Designing a nanobody against methylated-DNA--protein-cysteine methyltransferase

Target, from Actinomycetes: MRLLVSSPVGALGVHVEAGTVVGVRFGATAGTSEPHPVRDELNAYFAGALTSFTTPMEFRGGSAFERAVWAEIAQIPYGETVTYGQIATALGDPGAARAVGTACNHNPLPVVVACHRVVGAGGKMVGFGGGLDRKRRLLELEARVTFQRSWG

Starting nanobody: QVQLVESGGGMVQPGGSLRLSCAASGFIFFLHLMSWVRRAPGKGPEWVSYIHIVVGLMDYADSVKGRFTISRDNAKNTLYLQMNSLKPEDTALYYCARYTAEGKGLGGGIWGQGTQVTVSS

This is the structural model for those sequences.
Amino acid sequence: MRLLVSSPVGALGVHVEAGTVVGVRFGATAGTSEPHPVRDELNAYFAGALTSFTTPMEFRGGSAFERAVWAEIAQIPYGETVTYGQIATALGDPGAARAVGTACNHNPLPVVVACHRVVGAGGKMVGFGGGLDRKRRLLELEARVTFQRSWG
Amino acid sequence: QVQLVESGGGMVQPGGSLRLSCAASGFIFFLHLMSWVRRAPGKGPEWVSYIHIVVGLMDYADSVKGRFTISRDNAKNTLYLQMNSLKPEDTALYYCARYTAEGKGLGGGIWGQGTQVTVSS
């Protein structure tokens, strides 16, 4: 099943198999508008009402290194960021920050697996498969929601 | 271990200025949403200003807008609050805070012990 989901960052294409999310794409042009739990979660995420996805997801493909990077990215809490170097160190290869960046760009499940939460040294925004404007908008949303949850 | 240590408070007359500092340790400062919070006598905590360096967000409570400026020095892992045109109603214990989305309300953040600001004649 392929869903087309409207969002503030453009239309998302979501590939679902047996209730499991196996792909997300920016700039999608085709798909069903049928009701689905992952559509509800994405709508809630962009409305600032959801901070953790519960829909099952699975990485299809990728090297062992890429899957390790994506698994580490999935642990980054909502509203927080880490550096490419921090991911590399967590994987036991502190010299691999550039390779981590390449793996982030190959993330098959953007938004749901939050590669937008990974930044360069000093907070520099580099590399994002959906473009840096989308990355900034995702991070702005999460920062504003984090603040509102503390004071709402 | 994460620590936040505020300083720079004191007594000042109305119209005066103070600069608060928050020294952060145990984490990489620029990766996080940071803020200044104050607690006036007999009142609950009140948000003053926040900054998120990565996305370039800064904002202020209406009561301090135009008078207070939040800033930082990433090399020193330090957050600042420049307070100008101080009023008696700015009298409070001022805290530096780091937030997480997973915490419940204010209890989910990490706070320092605060620095006292007293504005009186």
């Amino acid at each position: 099943m392929r869903l087309l989901v409207s969002s503030p960052v453009g239309a998302l294409g979501v590939h679902v198999e047996a209730g499991t999310v196996v792909g997300v794409r920016f700039g999608a042009t085709a798909g069903t508008s049928e009701p689905h739990p992952v559509r509800d979660e994405l709508n809630a995420y962009f409305a600032g009402a959801l901070t953790s996805f519960t829909t099952p997801m699975e990485f299809r493909g990728g090297s062992a290194f890429e899957r390790a990077v994506w698994a580490e990215i999935a642990q980054i809490p909502y509203g927080e960021t880490v550096t490419y170097g921090q991911i590399a160190t967590a994987l036991g290869d502190p010299g691999a920050a550039r390779a981590v960046g390449t793996a982030c760009n190959h993330n098959p499940l953007p938004v749901v697996v939050a590669c937008h939460r990974v930044v360069g040294a000093g907070g520099k925004m580099v590399g994002f498969g959906g473009g840096l404007d989308r990355k900034r908008r995702l991070l702005e949303l999460e920062a504003r929601v984090t603040f509102q949850r503390s004071w709402g | 271990q994460v620590q936040l240590v505020e300083s720079g408070g004191g007594m000042v007359q109305p119209g005066g200025s103070l600069r608060l500092s928050c020294a952060a340790s145990g984490f990489i400062f620029f990766l996080h949403l940071m803020s200044w919070v104050r607690r006036a006598p007999g009142k609950g905590p009140e948000w003053v200003s926040y900054i998120h360096i990565v996305v370039g967000l800064m904002d202020y409570a209406d009561s301090v807008k135009g008078r207070f400026t939040i800033s930082r020095d990433n090399a020193k892992n330090t957050l600042y609050l420049q307070m100008n045109s101080l009023k008696p109603e700015d009298t409070a214990l001022y805290y530096c805070a780091r937030y997480t989305a997973e915490g419940k309300g204010l209890g989910g953040g990490i706070w320092g012990q605060g620095t006292q600001v007293t504005v009186s004649s």

Numbering is sequential along each chain and follows no antibody scheme. Residues belong to the binder unless assigned to the target. All structures and effects on binding described here come from computation, not experiment.

The site combines a largely helical stretch of the target, from Arg136 to Trp151, with loops around target Glu80 and Gly122. At the start, Phe30 and Leu31 of CDR1 lie against those loops, while CDR2 meets the helix near target Leu139 and Glu140. Leu33, Val37, Pro45, Trp47, Tyr50, Tyr99 and Leu106 surround the aromatic pair of target Phe147 and Trp151.

1. The first step combines Val55Ile in CDR2 with Gly105Asn in CDR3, and predicted affinity rises. The larger Ile55 still rests against target Leu139 and Glu140, and its backbone now hydrogen-bonds to target Arg136. Where glycine only grazed the surface, Asn105 makes a main-chain hydrogen bond with target Arg149. Leu106 bonds likewise with target Ser150, and Arg98 gains a salt bridge to target Glu80. Both loops appear better seated, though neither mutation can be credited alone. Both are carried forward.

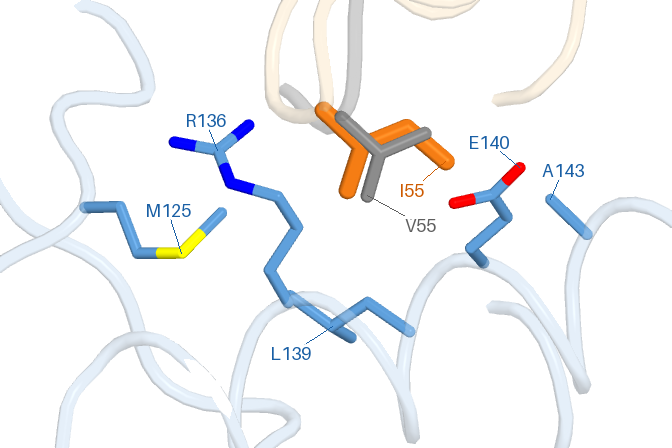
Val55Ile, with the old side chain gray, the new one orange, and target Met125, Arg136, Leu139, Glu140 and Ala143 blue. The close-ups each come from a single predicted structure, whose polar contacts are dashed; the discussion ignores those that don't recur across predictions.

2. Gly103His with Asn105Asp, both in CDR3, is computed to be unfavorable. Position 103 stays at the margin of target Arg149 and Ser150, while Asp105 loses the main-chain bond to target Arg149 and finds no stable partner. The Ile55 hydrogen bond and Arg98 salt bridge also disappear. Placing an acid near an arginine does not guarantee an ion pair. The best design so far is unchanged.

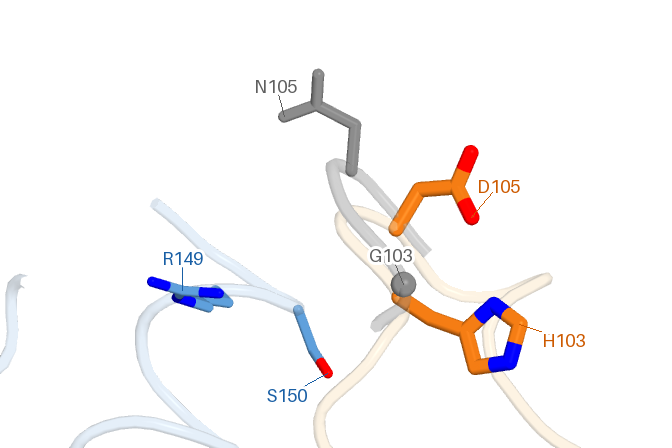
Gly103His and Asn105Asp beside target Arg149 and Ser150.

3. With Ala101Asn in CDR3, the nanobody is predicted to bind more weakly. Alanine sits against target Tyr78, its backbone bonded to target Arg149. Asparagine instead hydrogen-bonds to target Glu80 and the backbone of target Tyr78, and Asn105 loses its own bond to the helix. The new polar contacts seem to draw the loop out of a better arrangement, so alanine stays.

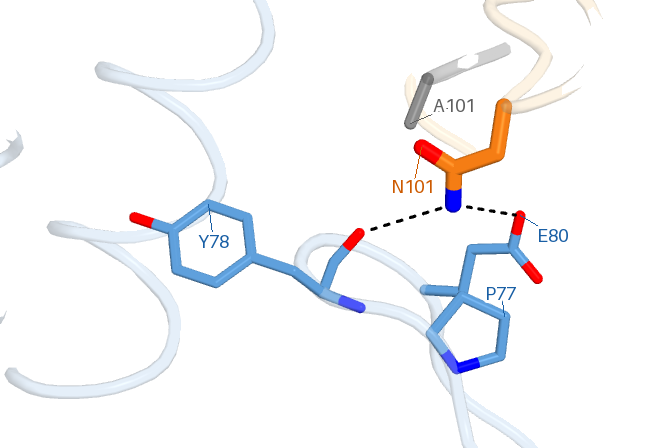
Ala101Asn near target Pro77, Tyr78 and Glu80, with the old binder laid onto the new pose.

4. Lys104Arg in CDR3 leaves predicted affinity about the same. Lysine hardly reaches target Arg149, and arginine brings a like charge close to it. The mutation preserves charge at a peripheral position, which may be why it matters little. It is not kept.

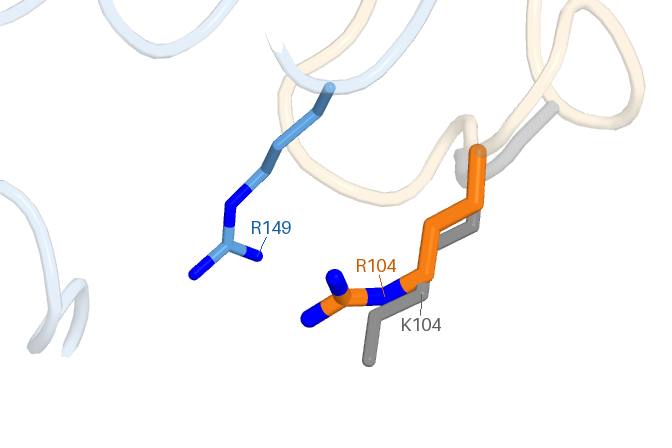
Lys104Arg next to target Arg149.

5. Thr100Tyr in CDR3 is disfavored by the calculation. Like threonine, the ring makes only glancing contact with target Glu80 and Thr146. Meanwhile Arg98 loses its salt bridge and Ala101 its backbone bond to target Arg149. The added bulk probably disturbs its neighbors without finding a surface of its own, and the mutation is dropped.

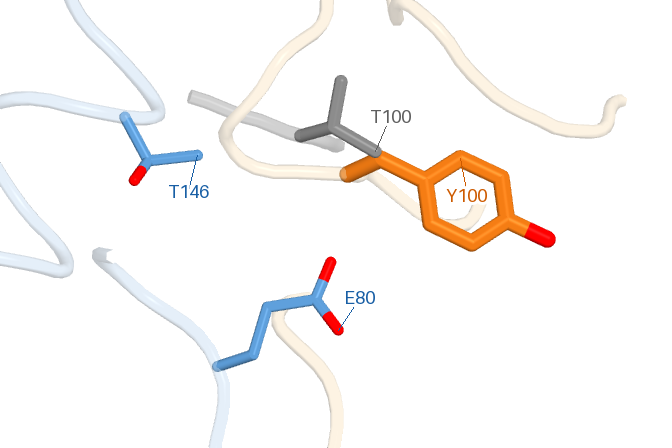
Thr100Tyr with target Glu80 and Thr146.

6. His32Tyr in CDR1 is computed to be favorable. Either ring lies against target Glu80, but with tyrosine, Leu31 reaches target Val82, His52 target Ala143, and Val54 target Val119. The Arg98 salt bridge is lost, so broader packing across CDR1 and CDR2 apparently outweighs that ion pair. This becomes the best design so far.

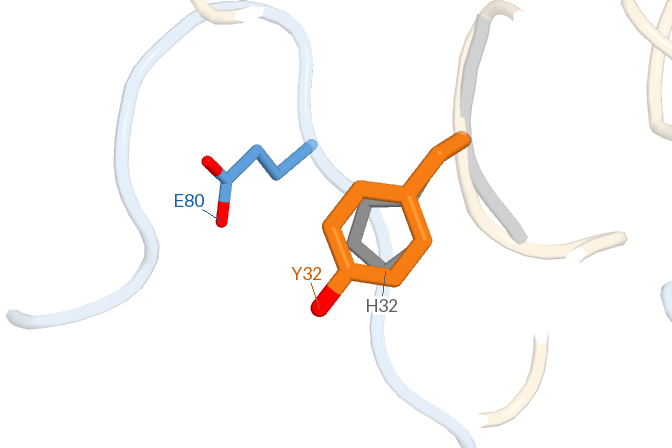
His32Tyr against target Glu80.

7. This step pairs Tyr50Asp in CDR2 with Leu106Asn in CDR3, and predicted affinity falls sharply. Tyr50 had covered target Phe147, and Leu106 target Ser150 and Trp151. The variant cannot be placed reliably on the target, so its contacts are unknown. Small polar groups are plausibly poor partners for this aromatic patch, but the two effects cannot be separated. Neither mutation is kept.

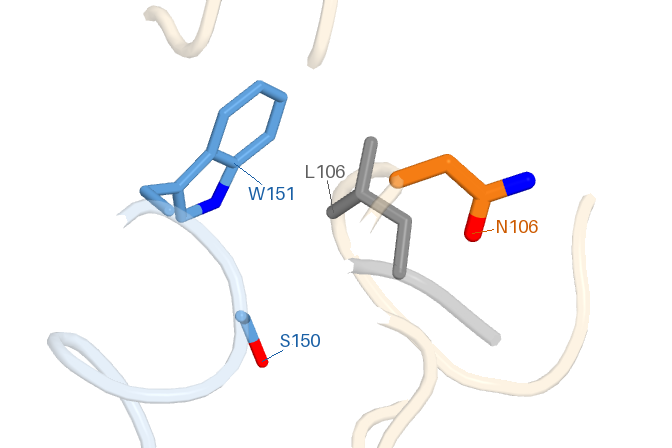
Leu106Asn with target Ser150 and Trp151.

8. Ala101Asp is strongly disfavored by the calculation. The residue leaves target Tyr78, Thr146 and Arg149 for target Pro77 and Glu80. Although its backbone bonds to that glutamate, the two negative charges end up close together, and Asn105 loses its bond to target Arg149. Repulsion on top of displacement could explain why aspartate costs more than asparagine did. Alanine remains.

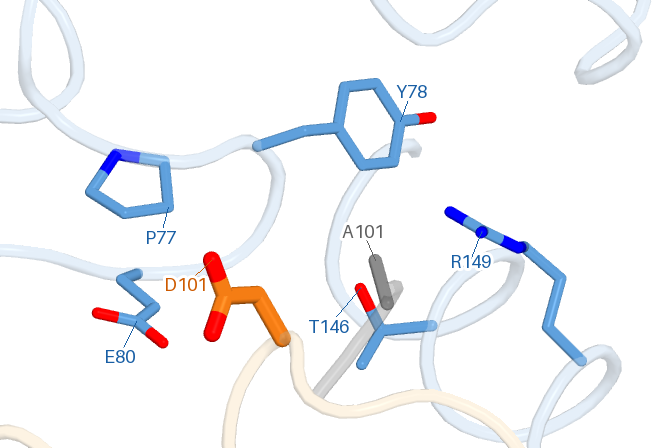
Ala101Asp among target Pro77, Tyr78, Glu80, Thr146 and Arg149.

9. Phe30Ile in CDR1 is computed to be roughly neutral. The flat ring spans target Gly122 and Gly123, whereas isoleucine covers only the former. Leu31 and His52 give up some packing, while Leu57 gains contact with target Glu140. An aromatic ring seems dispensable here, but with no advantage to isoleucine, Phe30 stays.

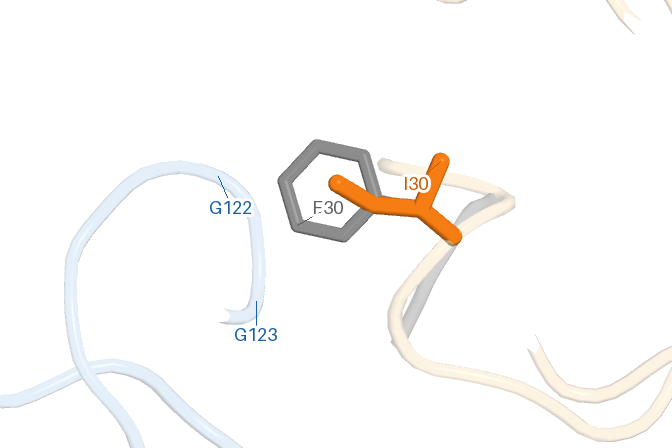
Phe30Ile beside target Gly122 and Gly123.

10. The Gly103Pro variant is predicted to bind much more weakly. Either residue only brushes target Arg149, yet with proline the flanking Ala101 and Asn105 lose their backbone bonds to that arginine. Proline restricts backbone angles and lacks an amide hydrogen, so it probably prevents the CDR3 shape those bonds require. Glycine is retained.

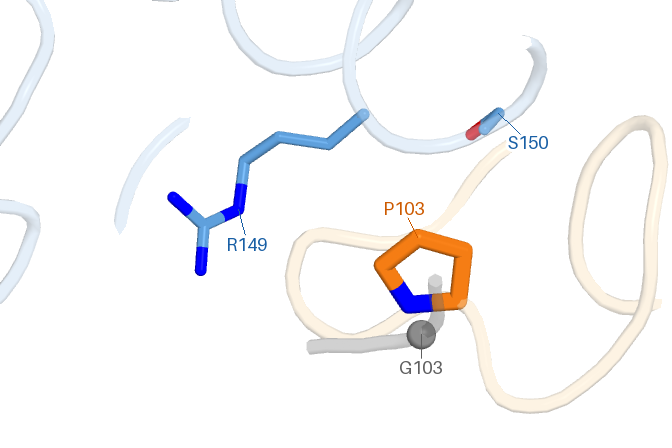
Gly103Pro near target Arg149 and Ser150.

11. With Tyr99Ile in CDR3, predicted affinity falls. Tyrosine contacts target Phe147, Ser150 and Trp151 and hydrogen-bonds to the tryptophan, while isoleucine merely skims target Thr146 and Ser150. Ala101 and Asn105 again lose their bonds to target Arg149. Lost packing and a shifted loop are likely contributors, and the mutation is discarded.

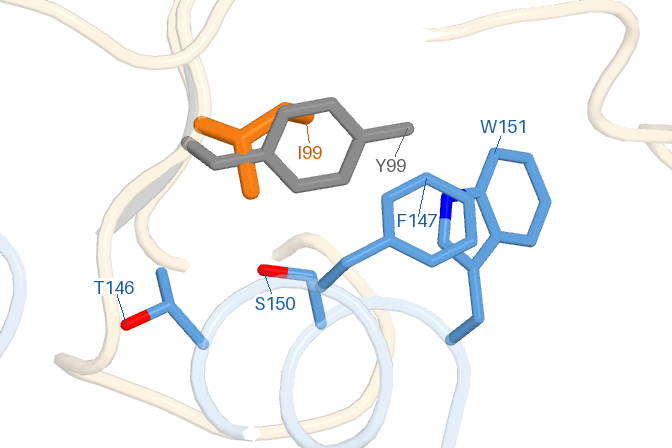
Tyr99Ile with target Thr146, Phe147, Ser150 and Trp151.

12. Tyr99Leu together with Thr100Ser is favored by the calculation. Leucine gives up target Trp151 but holds target Phe147 and Ser150, serine remains as peripheral as threonine, and the loop's backbone bonds survive. Unlike isoleucine and threonine, neither new residue branches at the beta carbon, which may ease the loop's fit. No added contact explains the gain, and neither mutation is tested alone. Both enter the best design so far.

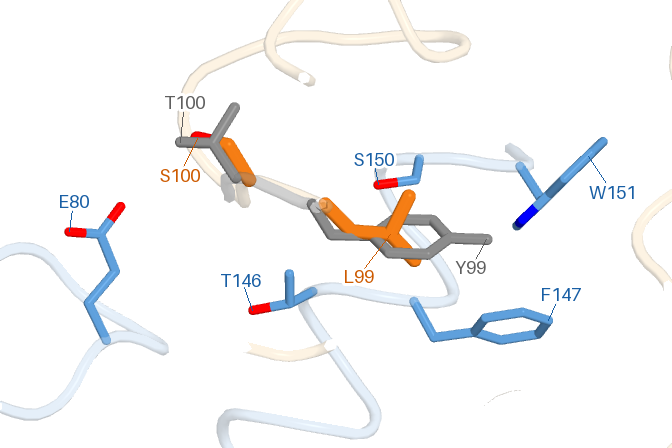
Tyr99Leu and Thr100Ser with target Glu80, Thr146, Phe147, Ser150 and Trp151.

13. Ile28Leu in CDR1 gives a design predicted to bind more tightly. Both isomers scarcely meet target Gln86, so direct contact does not explain the result. Elsewhere, Phe30 takes over target Thr83 from Leu31, and the Ile55 backbone bonds to target Arg136 again, suggesting a subtle resettling. Leu28 is carried forward.

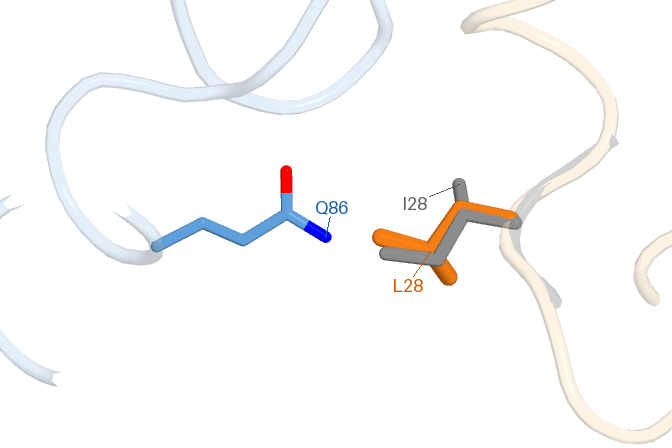
Ile28Leu near target Gln86.

14. Ile55Val with Ala101Lys is computed to be highly unfavorable. Ile55 had lain along target Arg136, Leu139 and Glu140, and Ala101 against target Tyr78 and Thr146. No trustworthy binding geometry emerges for the variant. Valine was tolerated at the start and other replacements of Ala101 fared poorly, so the long, charged lysine is the likelier cause, though this step does not isolate it. Both are dropped.

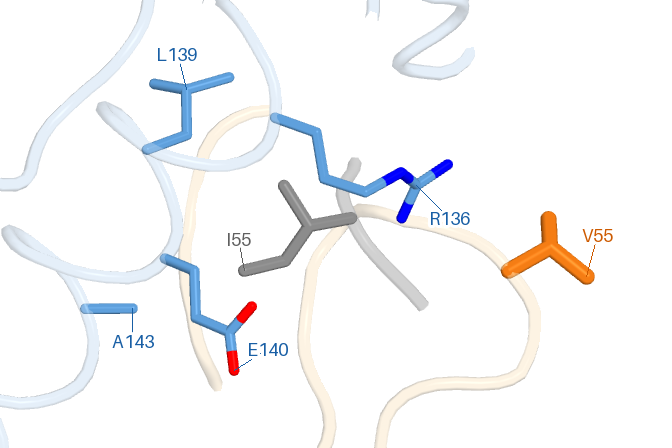
Ile55Val with target Arg136, Leu139, Glu140 and Ala143, the variant laid onto the earlier design's pose.

15. Tyr32Phe makes little difference to predicted affinity. The ring still leans on target Glu80, and target Thr83 passes from Phe30 back to Leu31. This suggests that the benefit of tyrosine over histidine comes from the six-membered ring more than the hydroxyl. Tyr32 stays.

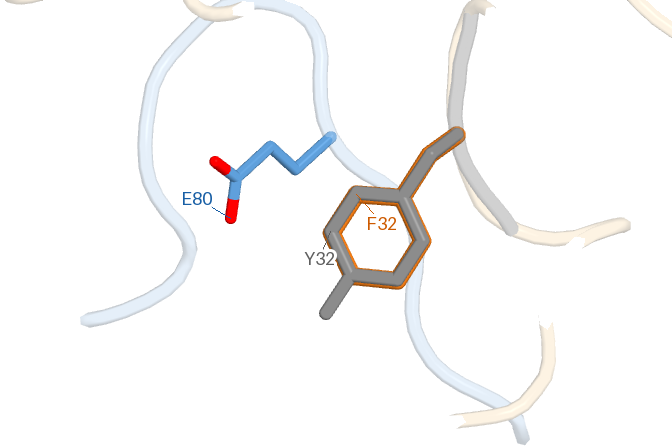
Tyr32Phe against target Glu80.

16. Gly56Asp in CDR2 is disfavored by the calculation. Aspartate, like glycine, is only at the fringe of target Arg136 and forms no salt bridge. The contacts leave the loss unexplained, although the loop may need glycine's conformational freedom. The mutation is not kept.

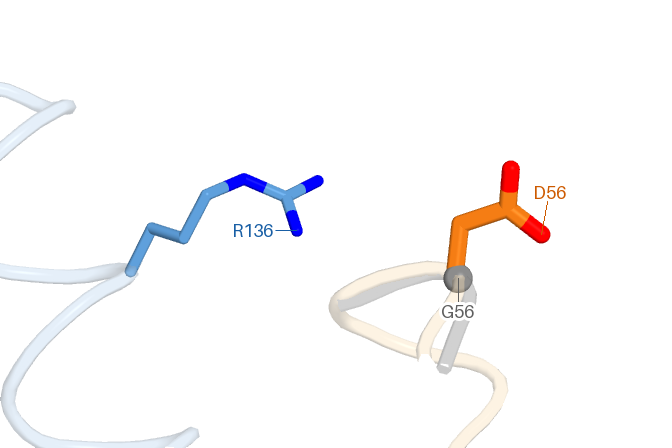
Gly56Asp near target Arg136.

The best design overall comes from step 13 and carries Ile28Leu, His32Tyr, Val55Ile, Tyr99Leu, Thr100Ser and Gly105Asn. Its interface is modelled with confidence, and it is predicted to bind far more tightly than the starting nanobody.

Final nanobody: QVQLVESGGGMVQPGGSLRLSCAASGFLFFLYLMSWVRRAPGKGPEWVSYIHIVIGLMDYADSVKGRFTISRDNAKNTLYLQMNSLKPEDTALYYCARLSAEGKNLGGGIWGQGTQVTVSS

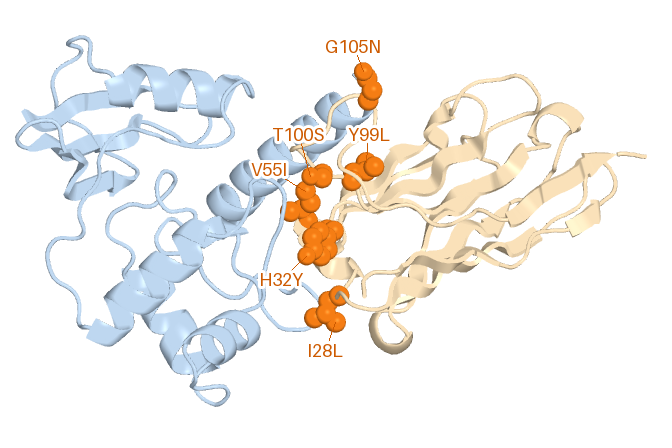
The final complex, with the target pale blue, the binder pale orange and side chains that differ from the start as orange spheres.

For this target, the predictions favor a hydrophobic cradle around target Phe147 and Trp151, supplied by Leu33, Val37, Trp47, Tyr50 and Leu106. Against the target's loops they favor nonpolar side chains at binder positions 30, 31 and 54, with tyrosine or phenylalanine at 32 and leucine at the outlying position 28. Ile55 covers the helix near target Leu139.

In CDR3, the predictions favor side chains that preserve the backbone bonds from Ala101, Asn105 and Leu106 to target Arg149 and Ser150. That means a small alanine at 101, a flexible glycine at 103, and leucine at 99 paired with serine at 100. They argue against isoleucine at 99, a bulky ring at 100, larger polar or charged residues at 101, proline at 103, aspartate at 56, and making positions 50 and 106 small and polar together.